User: The target is a ChsH2 C-terminal OB-fold domain-containing protein from Chloroflexota.

Target sequence: MTIKKIVSVDPSRFKLNEVNPDEFKLIGYTCNECDIFIFGPATNCQKCTNADVTPVDFSGDATLHSYTLIKVAPAGWIGATPYILAEAELSEGPHVLAEIIGVDFDDLSVGIPLKIAYVIHDSDKVATAVYKWQVSK

Starting nanobody, numbered sequentially along the chain: QVQLAETGGGLVQPGGARTLSCAASESSIILPRVGWYRQAPGKPRELVAEINYGGVTKYGDSLKGRFTISRDNAANTVNLQMNNLAPEDTALYYCNAKTRKFGDRGEYWGQGTQVTVSS

Backbone model:
């Protein structure tokens, strides 16, 4: 009997906790020179090019910056169409694109609070955690 | 909206020590740069110490040897250890947090905590 391991859709951007699955994080870096935050992998600051960057686990809190309805899904999309693609601004500053779930398109407005979550895409070989946005409260 | 809370102030004897602590009201928010400032009556507010997320520190003139700033990113707190306090250290001590979002600049202040060094 083989138990499928749950893997991150992108370990360089979305870290899972091996012990507590409720402790997942979007990740990135901060620049020690100019103090901006960077979502995802970085060897250098995108603003000042300095290599002195420090890893960061982001809070997962954000606000809705922009959104659109996708009626024709790209190849490989797992899920219903239409779906809502959201650009969220993390409380730390970086913007993160992901599907927003659990809400009707007509109920969205720019500036509403969001929190990061994930769904499991289960296949015969692997179970993949894919980060998604949810409306907070 | 970030609110900062300072603790640890009070009355202390000359030569004594104090630790001030600063915490953000929203424990999940990450602040890139946090510092302590102080203001004595009739004087301008001055930098005491600041620290960024990566632990890089800066101190006000002549304070480095007596004062130490540190942060605990897991607890989301910033502490100021003050040693060998003297009457001239009497002031209202403020926690300050700076953020540099893409395209935005923000600065937040606490209400301050009084440290009084009796002669």
């Amino acid at each position: 009997m083989t138990i499928k391991k749950i893997v991150s859709v992108d370990p360089s951007r979305f870290k899972l906790n091996e012990v507590n699955p409720d402790e997942f994080k979007l990740i990135g870096y901060t620049c020690n020179e100019c103090d901006i935050f960077i979502f995802g992998p970085a060897t250098n600051c995108q603003k000042c090019t300095n290599a002195d960057v420090t890893p960061v686990d982001f809070s997962g809190d954000a606000t809705l910056h922009s959104y659109t309805l996708i009626k024709v899904a790209p190849a490989g999309w797992i899920g219903a169409t239409p779906y809502i693609l959201a650009e969220a601004e993390l409380s730390e500053g970086p913007h993160v694109l992901a599907e927003i779930i659990g809400v009707d398109f007509d109920d969205l407005s720019v500036g509403i609070p969001l929190k990061i979550a994930y769904v499991i895409h289960d296949s015969d070989k692997v179970a993949t955690a894919v980060y998604k946005w949810q409306v907070s409260k | 909206q970030v609110q900062l809370a300072e603790t640890g102030g009070g009355l202390v004897q000359p030569g004594g020590a104090r630790t001030l602590s600063c915490a953000a009201s929203e424990s999940s928010i990450i602040l890139p740069r946090v510092g302590w400032y102080r203001q004595a009556p009739g004087k301008p507010r001055e930098l005491v110490a600041e620290i960024n997320y990566g632990g890089v520190t800066k101190y006000g003139d002549s304070l480095k040897g007596r004062f130490t700033i540190s942060r605990d990113n897991a607890a989301n707190t910033v502490n100021l250890q003050m040693n060998n306090l003297a009457p001239e250290d009497t002031a209202l001590y403020y926690c300050n947090a700076k953020t540099r979002k893409f395209g935005d600049r923000g600065e937040y202040w606490g209400q301050g905590t009084q440290v009084t060094v009796s002669s």

Advisor: All structures and binding outcomes here are computed predictions, not measurements.

User: True or false: the binder mutation Lys101Phe changes predicted binding very little.

Advisor: False; predicted binding deteriorates. Lys101, in CDR3, only grazes the target's Glu89, Ser91 and Gly93. Losing a positive charge near a glutamate might matter, but the mutant cannot be placed reliably on the target, so the cause is unclear.

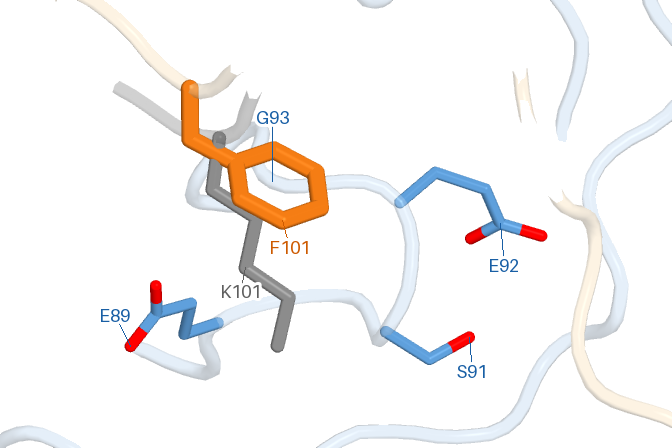
Lys101Phe near target Glu89, Ser91 and Gly93, with the old side chain gray, the new one orange and target residues blue. Only one of the repeated predictions is pictured each time, with dashes for its possible hydrogen bonds; only those that persist from model to model count as bonds in the text.

User: Gain, loss or no change from Ile30Tyr?

Advisor: A predicted loss. Ile30, in CDR1, rests against the target's Phe37 and Glu92. A long aromatic side chain may fit poorly there, though the mutant's position is too uncertain to show a clash.

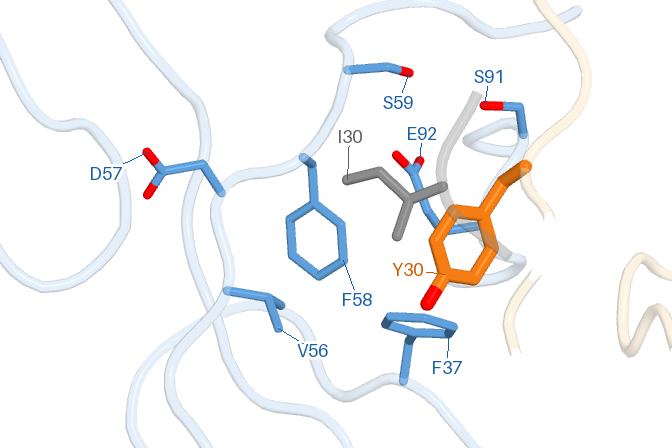
Ile30Tyr beside target Phe37 and Glu92.

User: Give a verdict on Ile30Gly + Pro32Ala: tighter, looser or the same?

Advisor: About the same, as modelled. This CDR1 pair trims away Ile30's contact surface for target Phe37 and Glu92, and the Pro32 ring that lies against Asp35 and Phe37. No dependable pose emerges to explain why that costs so little. The starting sequence remains the best design so far.

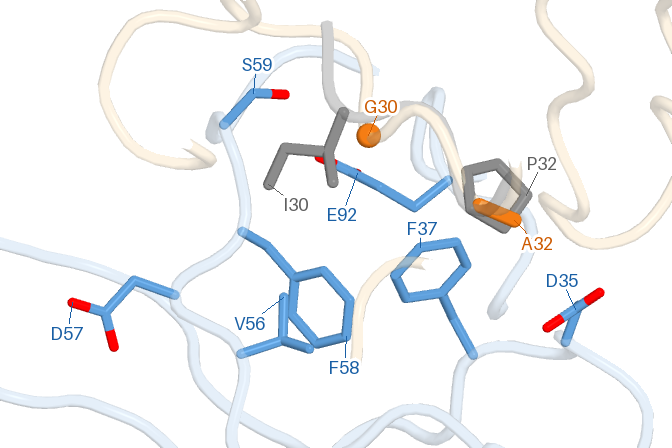
Ile30Gly + Pro32Ala laid onto the earlier design's pose, near target Asp35, Phe37 and Glu92.

User: Is the binder improved by Ile30Val + Asn52Lys?

Advisor: It appears not; predicted binding worsens. Valine shortens the side chain facing target Phe37 and Glu92. Lysine puts a long, charged chain in CDR2, where Asn52 hydrogen-bonds to the target's Asn32, including its backbone. The new contacts are uncertain, and this mutant cannot separate the two effects.

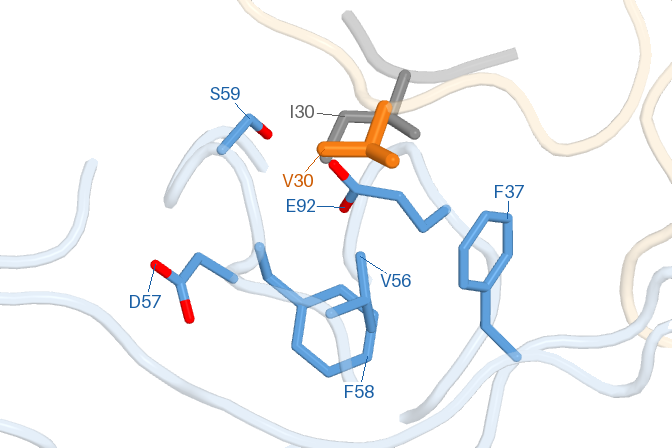
The Ile30Val mutation of this pair, near target Phe37 and Glu92.

User: Is the Ile30Leu mutant predicted to bind more strongly?

Advisor: No, it appears to bind more weakly. Leucine is as large and greasy as isoleucine but branches farther from the backbone. Shape may therefore matter against target Phe37 and Glu92, although there is no trustworthy pose to confirm it.

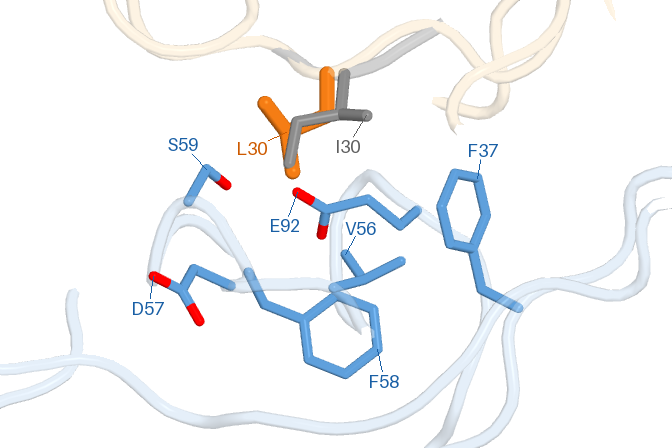
Ile30Leu next to target Phe37 and Glu92.

User: How does Asn52Gln affect recognition of the target?

Advisor: Recognition is predicted to suffer. Glutamine keeps the amide but extends it by one carbon, which could spoil the hydrogen bonding to target Asn32. That is only an inference, since the mutant has no well-defined placement.

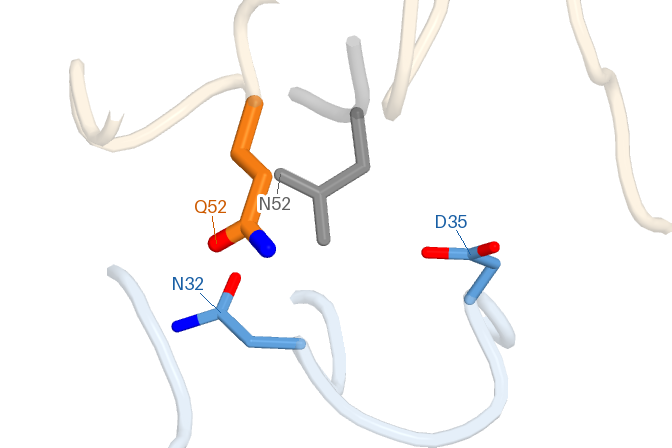
Asn52Gln with target Asn32 and Asp35.

User: True or false: Tyr53Glu makes little difference to predicted binding.

Advisor: False; modelled binding declines. Tyr53, in CDR2, lies against the target's Thr30 and Val56. A charged carboxylate is plausibly a poor substitute for a broad ring on that largely nonpolar patch, though where the mutant sits is unresolved.

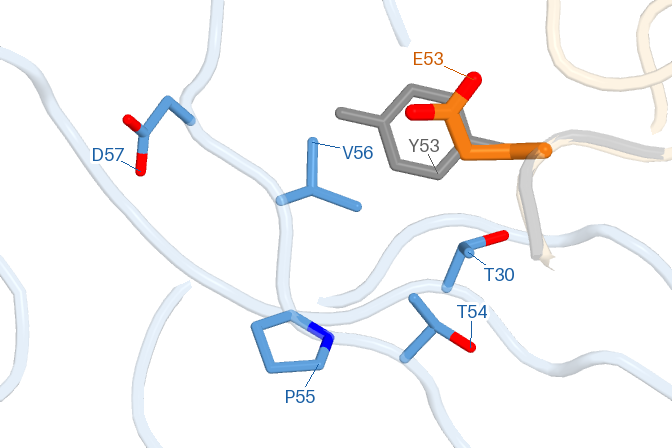
Tyr53Glu laid onto the earlier design's pose, near target Thr30 and Val56.

User: Gain, loss or no change from Tyr53Leu + Gly54Glu?

Advisor: A computed loss. Leucine keeps position 53 hydrophobic but gives up the ring against target Thr30 and Val56. Glutamate adds bulk and charge where Gly54 just brushes target Asn32 and Thr54. Either could be responsible, and no reliable pose distinguishes them.

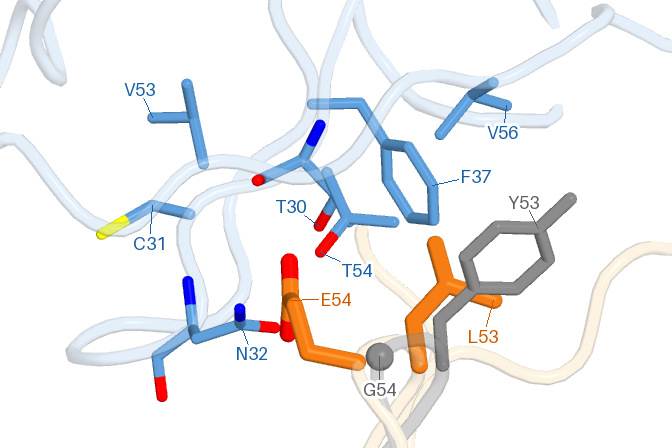
Tyr53Leu + Gly54Glu laid onto the earlier design's pose, near target Thr30, Asn32, Thr54 and Val56.

User: What is the verdict on Asn52Thr: tighter, looser or the same?

Advisor: Much tighter, by prediction. Threonine gives up asparagine's bond to the backbone of target Asn32, but still hydrogen-bonds to that residue and now packs against it too. The binder's Arg33 also gains hydrogen bonds to the backbone of target Asn32 and Glu33. A compact side chain may let the surfaces settle together, consistent with the setbacks in the glutamine and lysine mutants. This becomes the best design so far.

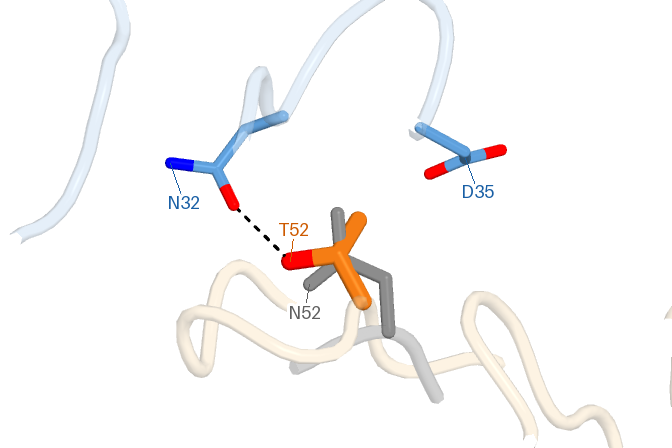
Asn52Thr with target Asn32 and Asp35.

User: Is that design improved by Ile30Val?

Advisor: It appears not; predicted binding hardly moves. Valine touches target Phe37 and Glu92 just as isoleucine does, suggesting that the extra carbon adds little. Ile30 stays for now.

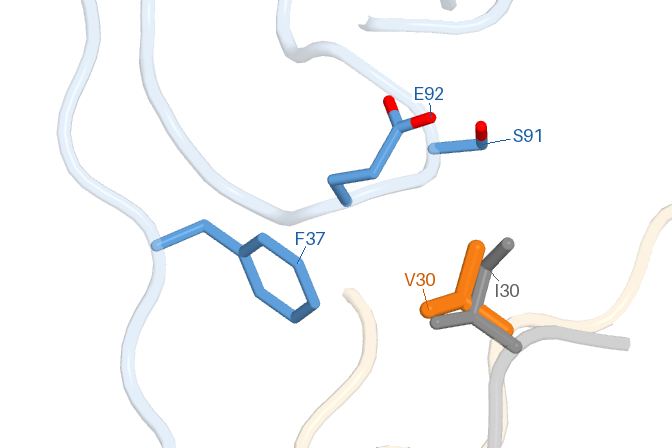
Ile30Val near target Phe37, Ser91 and Glu92.

User: Is the Arg100Ile mutant expected to bind more strongly?

Advisor: Yes, it appears to bind far more strongly. Arg100, in CDR3, only skims the target's Cys34 and Asp35, whereas isoleucine packs against Phe37. The binder's nearby Phe102 also gains contact with target Ala62, Thr63 and Ser91. A hydrophobic side chain on the aromatic ring probably helps seat the loop. The best design so far now carries Asn52Thr + Arg100Ile.

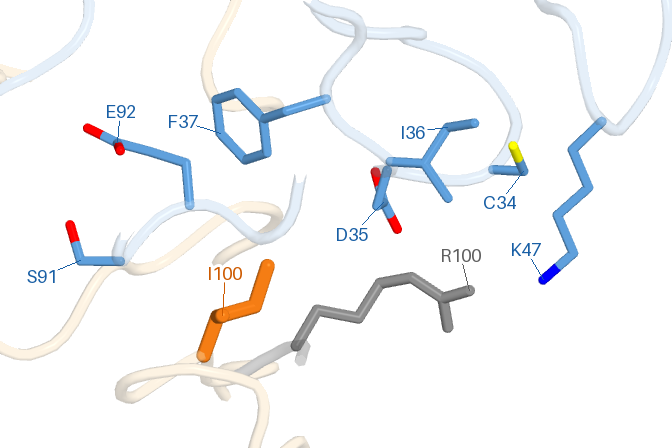
Arg100Ile near target Cys34, Asp35 and Phe37.

User: What does Ile30Val + Phe102Tyr do to recognition?

Advisor: Predicted recognition improves. Val30 keeps the contacts with target Phe37 and Glu92. Tyr102 retains those with Ala62, Thr63 and Ser91, reaches Glu89 and Leu90 as well, and forms a backbone-to-backbone hydrogen bond with Ser91. Tyrosine is the likelier contributor, given valine's neutral result earlier, but it is not tested alone. Both mutations join the best design so far.

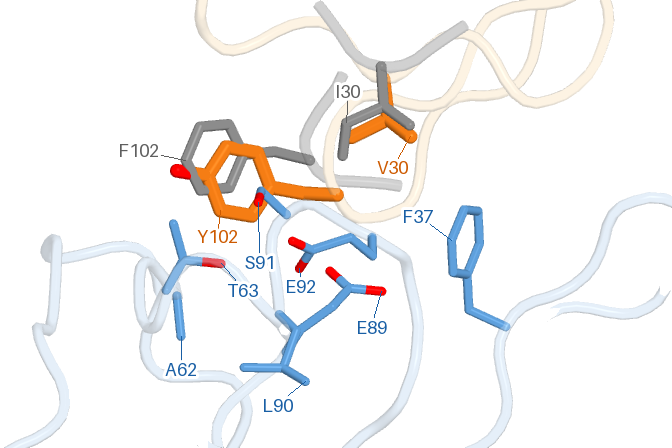
Ile30Val + Phe102Tyr with target Phe37, Ala62, Thr63 and Glu89 through Glu92.

User: True or false: Val56Pro + Ile100Leu leaves predicted binding nearly unchanged.

Advisor: False; it is predicted to deteriorate sharply. In CDR2, Pro56 still touches target Asn32, as valine does. Leu100 keeps target Phe37 but loses Glu92, which Ile100 also reaches in the best design so far. Tyr102 loses target Ala62, Leu90 and its backbone bond to Ser91. Leucine's different branching may unseat CDR3, but proline's backbone constraint could also contribute.

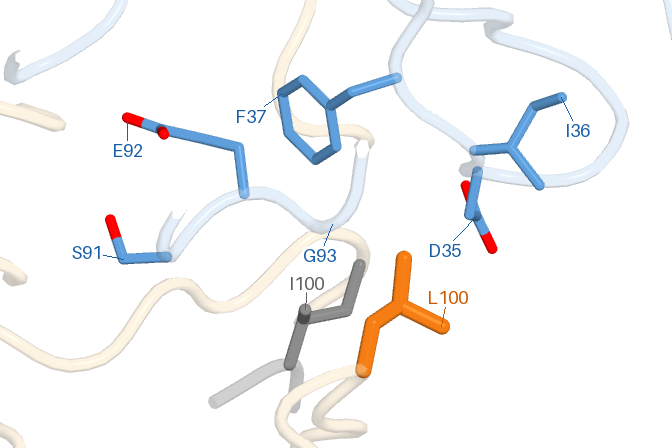
The Ile100Leu mutation of this pair, near target Phe37, Ser91 and Glu92.

User: Gain, loss or no change from Tyr102Trp?

Advisor: A loss, as modelled. Tryptophan keeps target Ala62, Thr63 and Ser91 and adds Asp61, but gives up Glu89, Leu90 and the backbone bond to Ser91. The binder's Ile100 also leaves target Glu92, and Gly103 loses its backbone hydrogen bond to Glu89. The larger ring system seems to displace the loop.

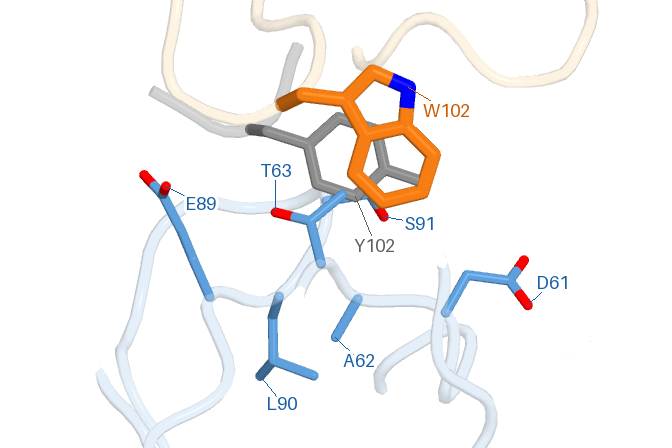
Tyr102Trp among target Asp61, Ala62, Thr63, Glu89, Leu90 and Ser91.

User: And the verdict on Tyr102Pro: tighter, looser or the same?

Advisor: Far looser, by prediction. Proline touches only target Glu89. It has neither an aromatic ring to cover the patch nor a backbone NH to donate, and the bond to Ser91 disappears. The binder's Lys98 also loses its salt bridge to target Asp35, and Ile100 its contact with Glu92, suggesting disruption along CDR3.

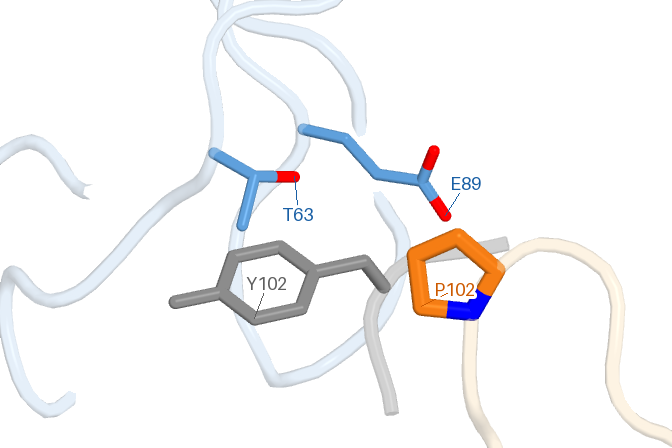
Tyr102Pro near target Thr63 and Glu89, with the old binder laid onto the new pose.

User: Which design is best overall?

Advisor: The one carrying Ile30Val + Asn52Thr + Arg100Ile + Phe102Tyr. It is predicted to bind far better than the start, with a confidently modelled interface.

Final sequence: QVQLAETGGGLVQPGGARTLSCAASESSIVLPRVGWYRQAPGKPRELVAEITYGGVTKYGDSLKGRFTISRDNAANTVNLQMNNLAPEDTALYYCNAKTIKYGDRGEYWGQGTQVTVSS

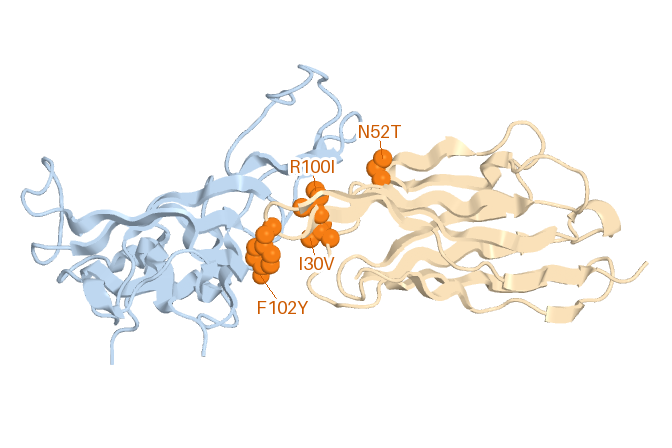
The whole final complex, with the target pale blue, the binder pale orange and side chains that differ from the start as orange spheres.

User: What does this target want from a binder?

Advisor: The predictions favor nonpolar cover for the target's Phe37, supplied by the binder's Ile100, Val30 and Tyr53, the last also resting on target Thr30 and Val56. At binder position 102 they favor a single aromatic ring, with tyrosine spanning target Ala62, Thr63 and Glu89 through Ser91. Backbone hydrogen bonds from Tyr102 and Gly103 tie the loop to that stretch.

Around target Asn32, they favor compact, hydrogen-bonding threonine at binder position 52, with Val56 packing alongside. The binder's Arg33 and Lys98 offer positive charge to target Asp35, and Pro32 rests against it, though none of these is mutated alone.

The predictions argue against glutamine at binder position 52, tyrosine or leucine at 30, glutamate at 53, arginine at 100, phenylalanine at 101, and tryptophan or proline at 102. Lys52, Leu53, Glu54, Pro56 and Leu100 are suspect too, but each appears only in a double mutant.